Interviewer: The target is a DinB-like domain-containing protein from unclassified candidate division NC10, with this sequence: MNPYAKYLENRDPLTVAAATPTKIVSLIRGLTPRQLAKRPAPGKWSIQEIISHLADTEMVMGCRARWIAFEDHPTLVPFDQEKWATGRAREKESVTETIERFRLLRRSQVRLFRLASTKDFRRTGFHPERGVVTLRVQLETLAGHDLNHLEQIQRLAAQHKTRHEL

The starting minibinder is: MSETLRRVKALYAKKEESLDRIARELYRSLVKKPITEELIKETIREARIVLDFGEVPRVEREYYRELIRILREAL

Predicted complex (target, then binder):
């Protein structure tokens, strides 16, 4: 079973994916830059790092979705998320810039999925480690991944608001 | 297989407080049933999906890589 798809709980994955950028903004409303950058523990991501991860992942997954939809059984390129996170840190992208990058990329990907036919959703690509991936599985995994990280952001944001009030 | 379960439990216990919900769910599914080759292969596949999509910080990445290593050695 796909570990992210179970988060959908019968929700429409396209509806979930389309709503995620707005939900991120809502969840972080009222937090300071210091709060967004604070890691909850060594080896764990801050809210800002989670948002940056979502934006980087959207670049990769957007390309994969288009490769699957438009080409014939393409090989899907893996990426090294740790190396991307390290490289991105030198860019010093603000949270605002990261959210805008994610929002624009996600809008493009949602448009792709909205226009996809039933036949398009059955199209495949090949990932060296995962094997065959359909466009439908790509969408379902993306939406479940969103829900997992939204829950993570919500929990961290609540911790800051509780701690602030004390 | 009993050695495999012992190693998986030791890894999980060492990292438990650092792990996210998905890692905890994968662990519970793995140890809830007798460990078979089919369960091992399924767990490896699920861990690879997490590593591809929703890679969490270095601590959790290290957990999934080590989990896969232990499980592959049992095949």
């Amino acid at each position: 079973m796909n570990p992210y798809a179970k988060y959908l709980e019968n929700r429409d994955p396209l509806t979930v994916a389309a709503a995620t950028p707005t939900k991120i903004v809502s969840l972080i409303r009222g937090l300071t830059p210091r709060q967004l950058a604070k890691r909850p523990a060594p080896g764990k991501w801050s809210i800002q790092e989670i948002i940056s991860h979502l934006a980087d992942t959207e670049m990769v997954m957007g390309c994969r979705a288009r490769w699957i939809a438009f080409e014939d059984h393409p090989t899907l390129v893996p990426f090294d998320q740790e190396k991307w996170a390290t490289g991105r840190a030198r860019e010093k992208e603000s949270v605002t810039e990261t959210i805008e990058r994610f929002r624009l990329l996600r809008r493009s990907q949602v448009r792709l999925f909205r226009l996809a036919s039933t036949k398009d959703f059955r199209r495949t690509g090949f990932h060296p480690e995962r094997g065959v991936v359909t466009l439908r599985v790509q969408l379902e995994t993306l939406a479940g991944h969103d829900l997992n990280h939204l829950e993570q952001i919500q929990r961290l944001a609540a911790q800051h608001k509780t701690r602030h009030e004390l | 297989m009993s050695e495999t379960l012992r190693r998986v439990k030791a890894l999980y216990a060492k990292k438990e407080e650092s792990l996210d919900r998905i890692a905890r769910e994968l662990y519970r599914s793995l140890v809830k049933k007798p460990i078979t080759e089919e369960l091992i292969k399924e767990t490896i596949r699920e861990a690879r999906i997490v590593l591809d999509f929703g890679e969490v910080p270095r601590v959790e990445r290290e957990y999934y890589r080590e989990l896969i290593r232990i499980l592959r050695e049992a095949l």

Designer: Every structure and effect described here comes from a model's prediction of the interface, not from measurement.

Interviewer: Is Asp52→Ala, in the binder's third helix, predicted to improve binding, or is it a liability?

Designer: It's a major liability, with no reliable placement on the target. Asp52 forms salt bridges with the target's Arg64 and Arg130 and hydrogen-bonds to His127 and, through a backbone contact, Gln81. Alanine has no carboxylate to pair with those arginines, which probably removes an anchor. Aspartate stays.

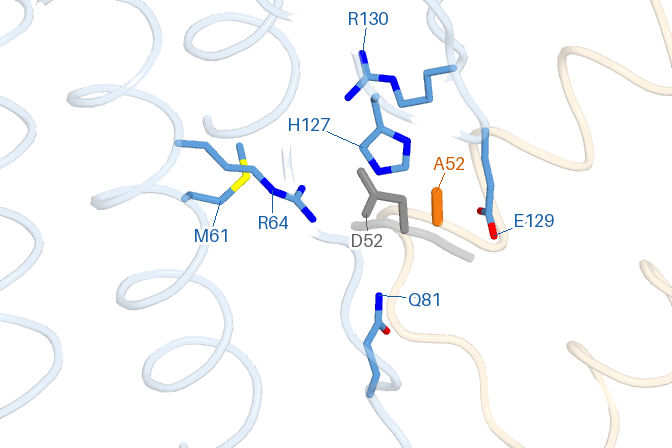
Asp52→Ala near the target's Arg64, His127 and Arg130, with the old side chain gray, the new one orange and target residues blue. Each close-up shows one of several predicted models, with close polar atoms joined by dashes; only those that persist from model to model count as bonds in the text.

Interviewer: Is the predicted effect of Ile49→Phe on affinity positive, negative, or null?

Designer: Strongly negative. Ile49, in the same helix, rests against the target's Pro3, Tyr4 and Arg130. With phenylalanine the model cannot settle on a complex, so I infer that the ring fits this space poorly.

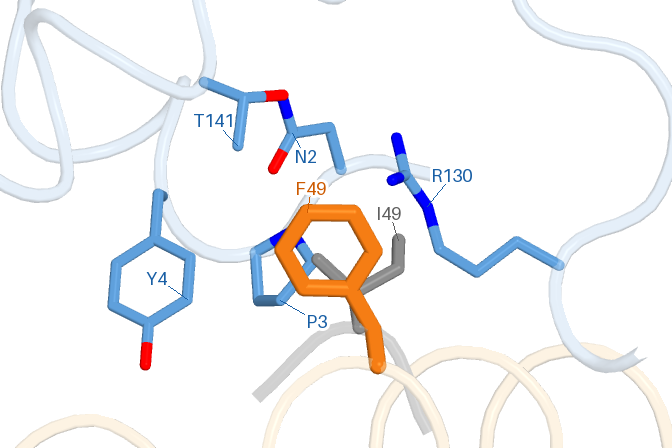
Ile49→Phe beside the target's Pro3, Tyr4 and Arg130.

Interviewer: Is the Ile49→Val mutant expected to bind less well than the starting design?

Designer: No, it is expected to bind better. Valine touches the same three residues while being one carbon smaller, and it may sit more comfortably. The contacts alone don't explain the gain, since the binder's Arg21 also loses its salt bridge to the target's Glu151. This mutant becomes the working design.

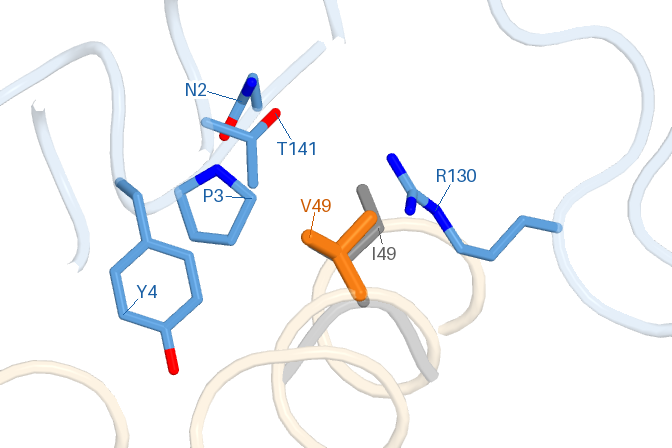
Ile49→Val with the target's Pro3, Tyr4 and Arg130.

Interviewer: Pick the word for the modelled binding of Glu55→Lys: stronger or weaker?

Designer: Much weaker, with no dependable pose. Glu55, in the loop after the third helix, lies against the target's Trp45 and His53 and makes a backbone hydrogen bond with His53. A long, positively charged side chain may be unwelcome there. We keep glutamate.

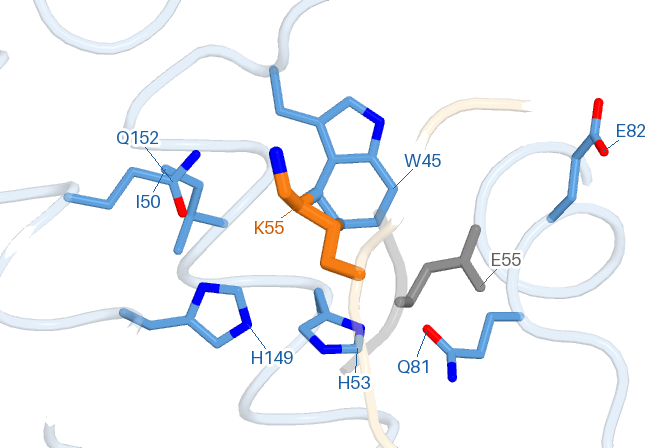
Glu55→Lys near the target's Trp45 and His53.

Interviewer: Do Asp20→Glu and Ile22→Val together confer improved recognition of the target?

Designer: No, predicted recognition worsens sharply, and the binder's position becomes uncertain. Asp20, in the first loop, has no consistent target partner, while Ile22, in the second helix, contacts the target's Tyr4 and Tyr7. One substitution lengthens an acid and the other trims a hydrophobic group, but this mutant cannot separate their effects. Neither is kept.

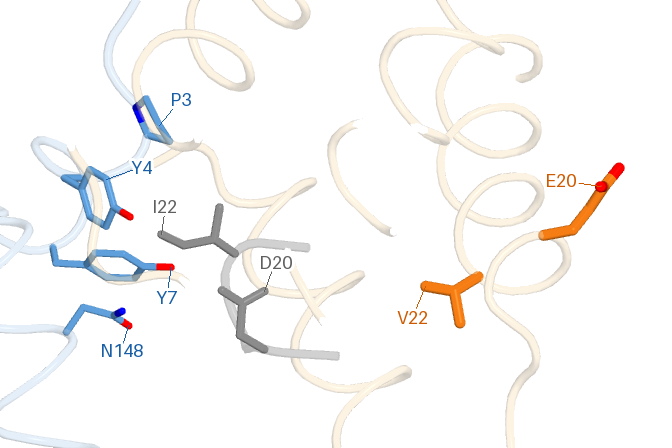
The Asp20→Glu, Ile22→Val mutant laid onto the earlier design's pose, near the target's Tyr4 and Tyr7.

Interviewer: Is Phe53→Leu expected to help binding or hinder it?

Designer: It's expected to hinder it. Phe53, in the third helix, nestles among the target's Tyr4, Met61, Thr141, Leu142 and His145. Leucine preserves the backbone hydrogen bonds to His53 and His145 but packs only against Met61 and Thr141. It seems to fill this largely hydrophobic pocket less well, so phenylalanine stays.

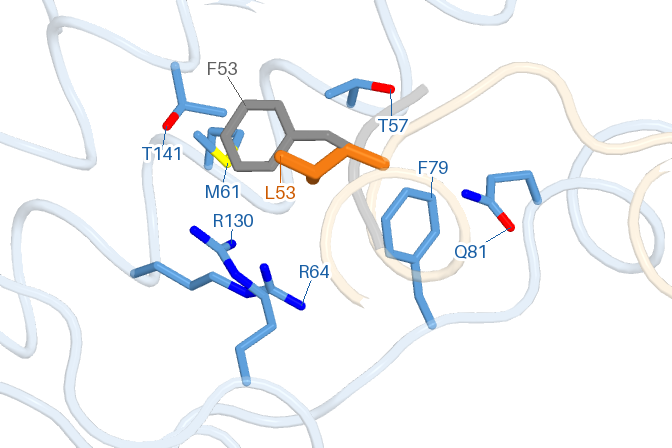
Phe53→Leu with the target's Met61 and Thr141.

Interviewer: And Phe53→Leu combined with Glu55→Arg: a positive, negative, or null prediction?

Designer: Strongly negative. Leucine shows the same reduced packing. Arg55 retains glutamate's contacts with the target's Trp45 and His53 and adds a backbone hydrogen bond to Gln81, while the binder's Arg21 regains Glu151. Yet the pair fares worse than leucine alone. The contacts don't show why, but, as with lysine, positive charge at 55 appears costly. We take neither.

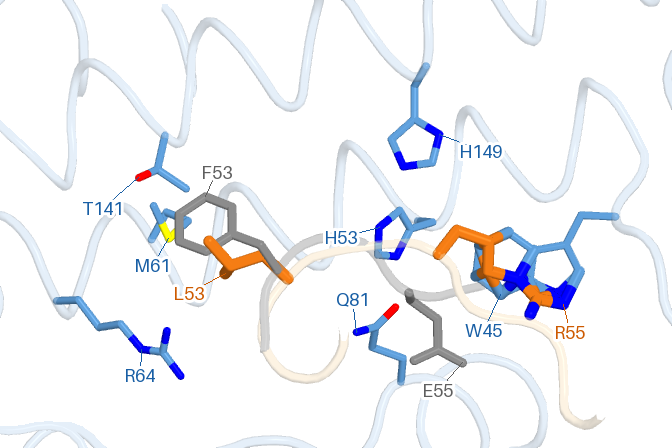
Phe53→Leu and Glu55→Arg among the target's Trp45, His53, Met61, Gln81 and Thr141.

Interviewer: Is the Val49→Asp mutant predicted to bind less well than the working design?

Designer: Yes, far weaker binding is predicted, and no convincing complex emerges. Aspartate is close to valine in size, but it puts a charge where valine meets the rings of the target's Pro3 and Tyr4. Shielding that charge from water probably costs more than nearby Arg130 could repay. Valine remains.

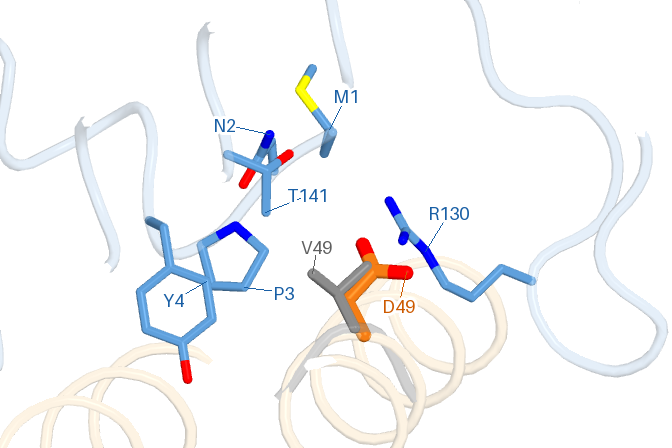
The Val49→Asp mutant laid onto the earlier design's pose, beside the target's Pro3, Tyr4 and Arg130.

Interviewer: Stronger or weaker predicted binding for Glu25→Asp?

Designer: Neither; about equal. In the second helix, either acid only grazes the target's Tyr7, so shortening it presumably costs little. The binder's Ile22 picks up a contact with the target's Asn148, to no clear benefit. The working design keeps Glu25.

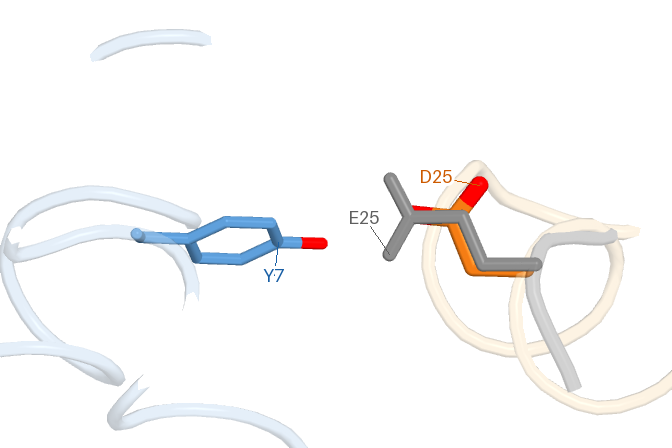
Glu25→Asp next to the target's Tyr7.

Interviewer: Does pairing Ile22→Val with Arg48→Leu confer improved recognition?

Designer: Yes, modelled recognition improves. Val22 keeps the target's Tyr7 but lets go of Tyr4. Leu48, in the third helix, still leans on the target's Glu129, without arginine's hydrogen bond to that backbone. Elsewhere, the binder's Asp20 gains a salt bridge to Arg155 and its Arg21 both packs and pairs with Glu151, while its Glu60 loses the bridge to Lys44.

The new charge pairs may outweigh the losses, though neither substitution can take the credit alone. Both enter the working design. Evidently Val22 can be accommodated, so its earlier showing may reflect its partner, Glu20.

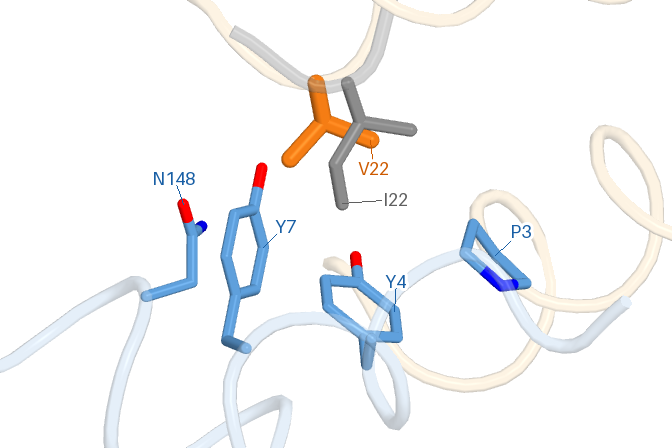
Ile22→Val near the target's Tyr4 and Tyr7.

Interviewer: Is Arg21→Pro an asset or a liability for predicted binding?

Designer: A liability. Arg21, in the second helix, lies along the target's Tyr7 and Glu151, hydrogen-bonds to Asn148 and forms a salt bridge with Glu151. Proline merely brushes Tyr7 and Arg155. The binder's Asp20 also loses Arg155, and its Glu25 loses the bonds it now makes to Lys6 and Tyr7. Glu60 recovers its bridge to Lys44, apparently too little compensation. Arginine stays.

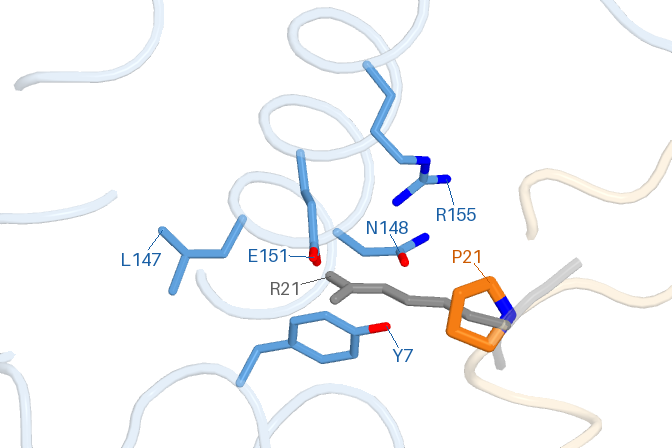
Arg21→Pro with the target's Tyr7, Asn148, Glu151 and Arg155.

Interviewer: Is the computed effect of Glu46→Leu with Asp52→Leu positive, negative, or null?

Designer: Very negative, leaving no trustworthy pose. Glu46, in the third helix, contacts the target's Met1 and Pro3, and Asp52 bridges Arg64 and Arg130. Given the alanine result, I suspect the missing carboxylate at 52, though Leu46 may contribute. Both acids are retained.

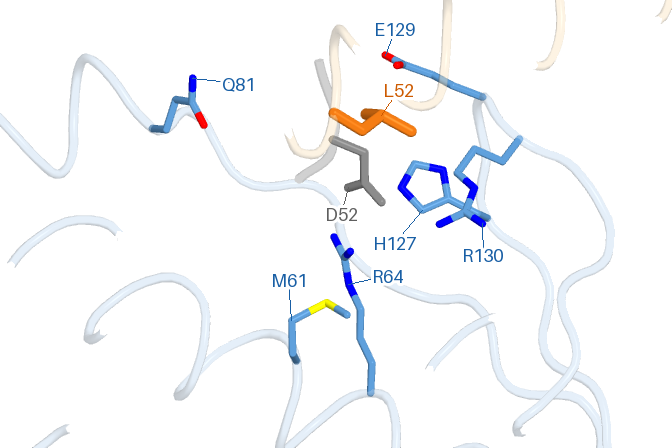
Asp52→Leu beside the target's Arg64, His127 and Arg130.

Interviewer: Is weaker binding expected from Ser18→Asn together with Leu48→Gln?

Designer: Yes, weaker binding is expected. Asn18, in the first helix, preserves serine's backbone hydrogen bond with the target's Lys44. Gln48 still touches the target's Glu129 and adds a hydrogen bond to it. The binder's Arg61 gains a salt bridge to Glu82, while its Asp20 loses the one to Arg155. These contacts don't clearly explain the decline, but extra hydrogen bonds can be worth little when water competes for them. Neither substitution is kept.

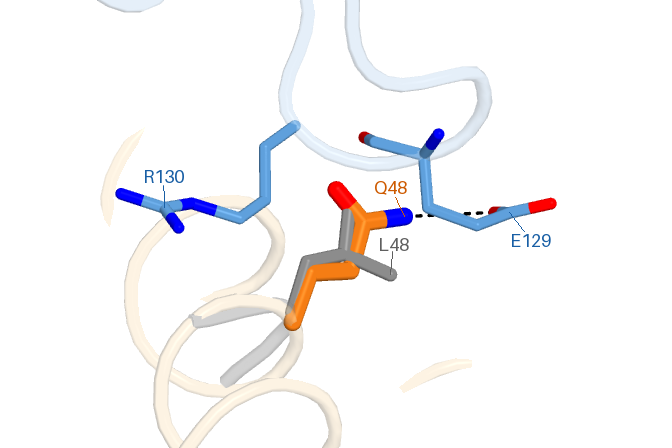
Leu48→Gln near the target's Glu129 and Arg130.

Interviewer: Which word suits the expected binding of Leu19→Phe: stronger or weaker?

Designer: Neither; it's about the same. Both side chains, in the first loop, only skim the target's Lys44, so the larger ring seems to find nothing more to cover. Leucine stays.

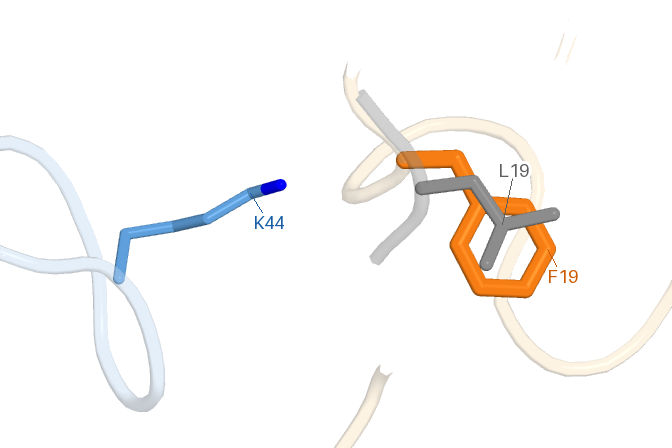
Leu19→Phe next to the target's Lys44.

Interviewer: Do Arg21→Asn and Val49→Leu confer improved recognition?

Designer: No, predicted recognition is far worse, and the model finds no convincing placement. Asparagine lacks the reach and charge that link Arg21 to the target's Glu151. Leucine is larger than valine and branches farther out, so it could crowd the target's Pro3, Tyr4 and Arg130. Either or both might be responsible, and neither goes forward.

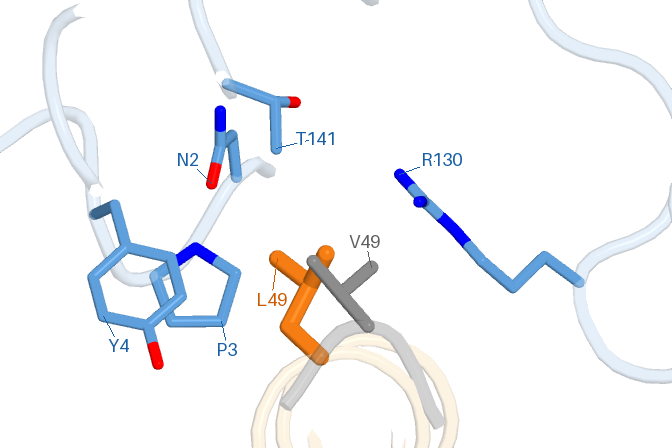
Val49→Leu beside the target's Pro3, Tyr4 and Arg130.

Interviewer: Does the model have Glu55→Pro improving binding, or is it a liability?

Designer: It improves predicted binding. Proline keeps the packing against the target's Trp45 and His53 and adds His149, although glutamate's backbone hydrogen bond with His53 goes. A compact, neutral ring plausibly suits these aromatic neighbors and may stiffen the loop. So the site doesn't require an acid, despite the poor showing of lysine and arginine. Pro55 joins the working design.

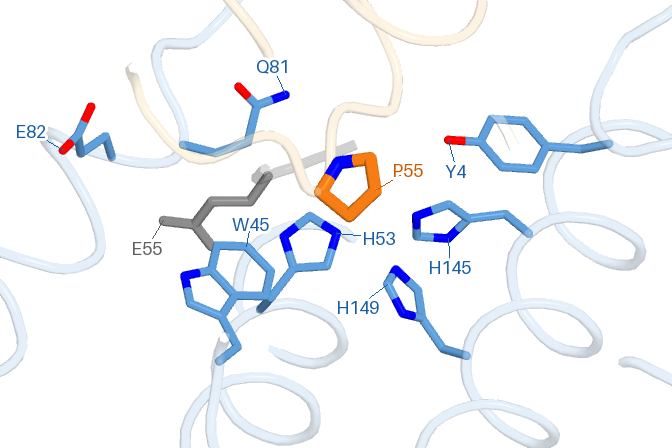
Glu55→Pro with the target's Trp45, His53 and His149.

Interviewer: With Pro55 in place, is the predicted effect of Phe53→Leu positive, negative, or null?

Designer: Negative. Here phenylalanine contacts the target's Met61, Thr141, Leu142 and His145. Leucine gains Tyr4 and backbone hydrogen bonds with His53 and Gln81, but again loses Leu142. Filling the pocket with an aromatic ring appears to matter more than those additions. Phe53 stays.

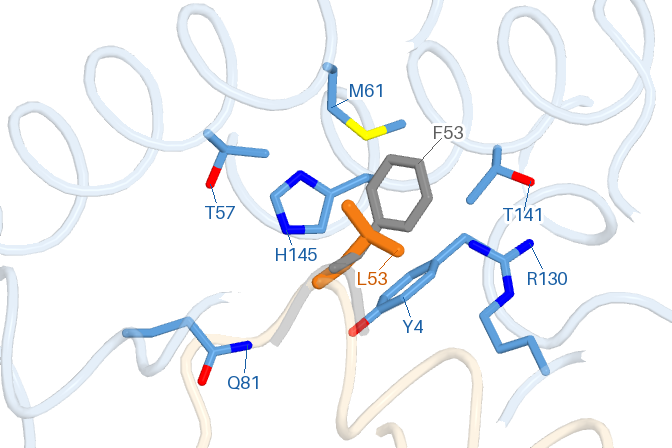
Phe53→Leu among the target's Tyr4, Met61, Gln81, Thr141 and His145.

Interviewer: Which design comes out best overall?

Designer: The one carrying Ile22→Val, Arg48→Leu, Ile49→Val and Glu55→Pro. It is predicted to bind far better than the start, with a confidently modelled interface. Its sequence is: MSETLRRVKALYAKKEESLDRVARELYRSLVKKPITEELIKETIREALVVLDFGPVPRVEREYYRELIRILREAL

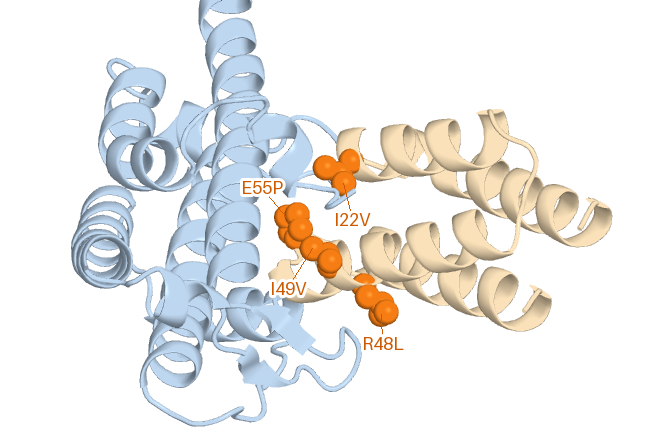
The whole final complex, with the target pale blue, the binder pale orange and the side chains that differ from the start as orange spheres.

Interviewer: What does this target want from a binder?

Designer: The predictions favor an interface centered on the binder's third helix and the loop after it. They favor aspartate at 52, facing the target's Arg64, Arg130 and His127, and phenylalanine at 53, against Met61, Thr141, Leu142 and His145. Position 49 does best with a small, branched hydrophobe, valine, against Pro3 and Tyr4, and position 55 with proline against Trp45, His53 and His149.

In the second helix they favor arginine at 21, reaching the target's Asn148 and Glu151. Val22 and Leu48 are supported only as a pair, and the conservative swaps at 19 and 25 make little difference.

They argue against removing the acid at 52, shrinking Phe53 to leucine, putting bulk or an acid at 49, placing positive charge at 55, or replacing Arg21 with proline. Across these mutants, a well-fitting side chain seems a better guide to predicted binding than an added hydrogen bond.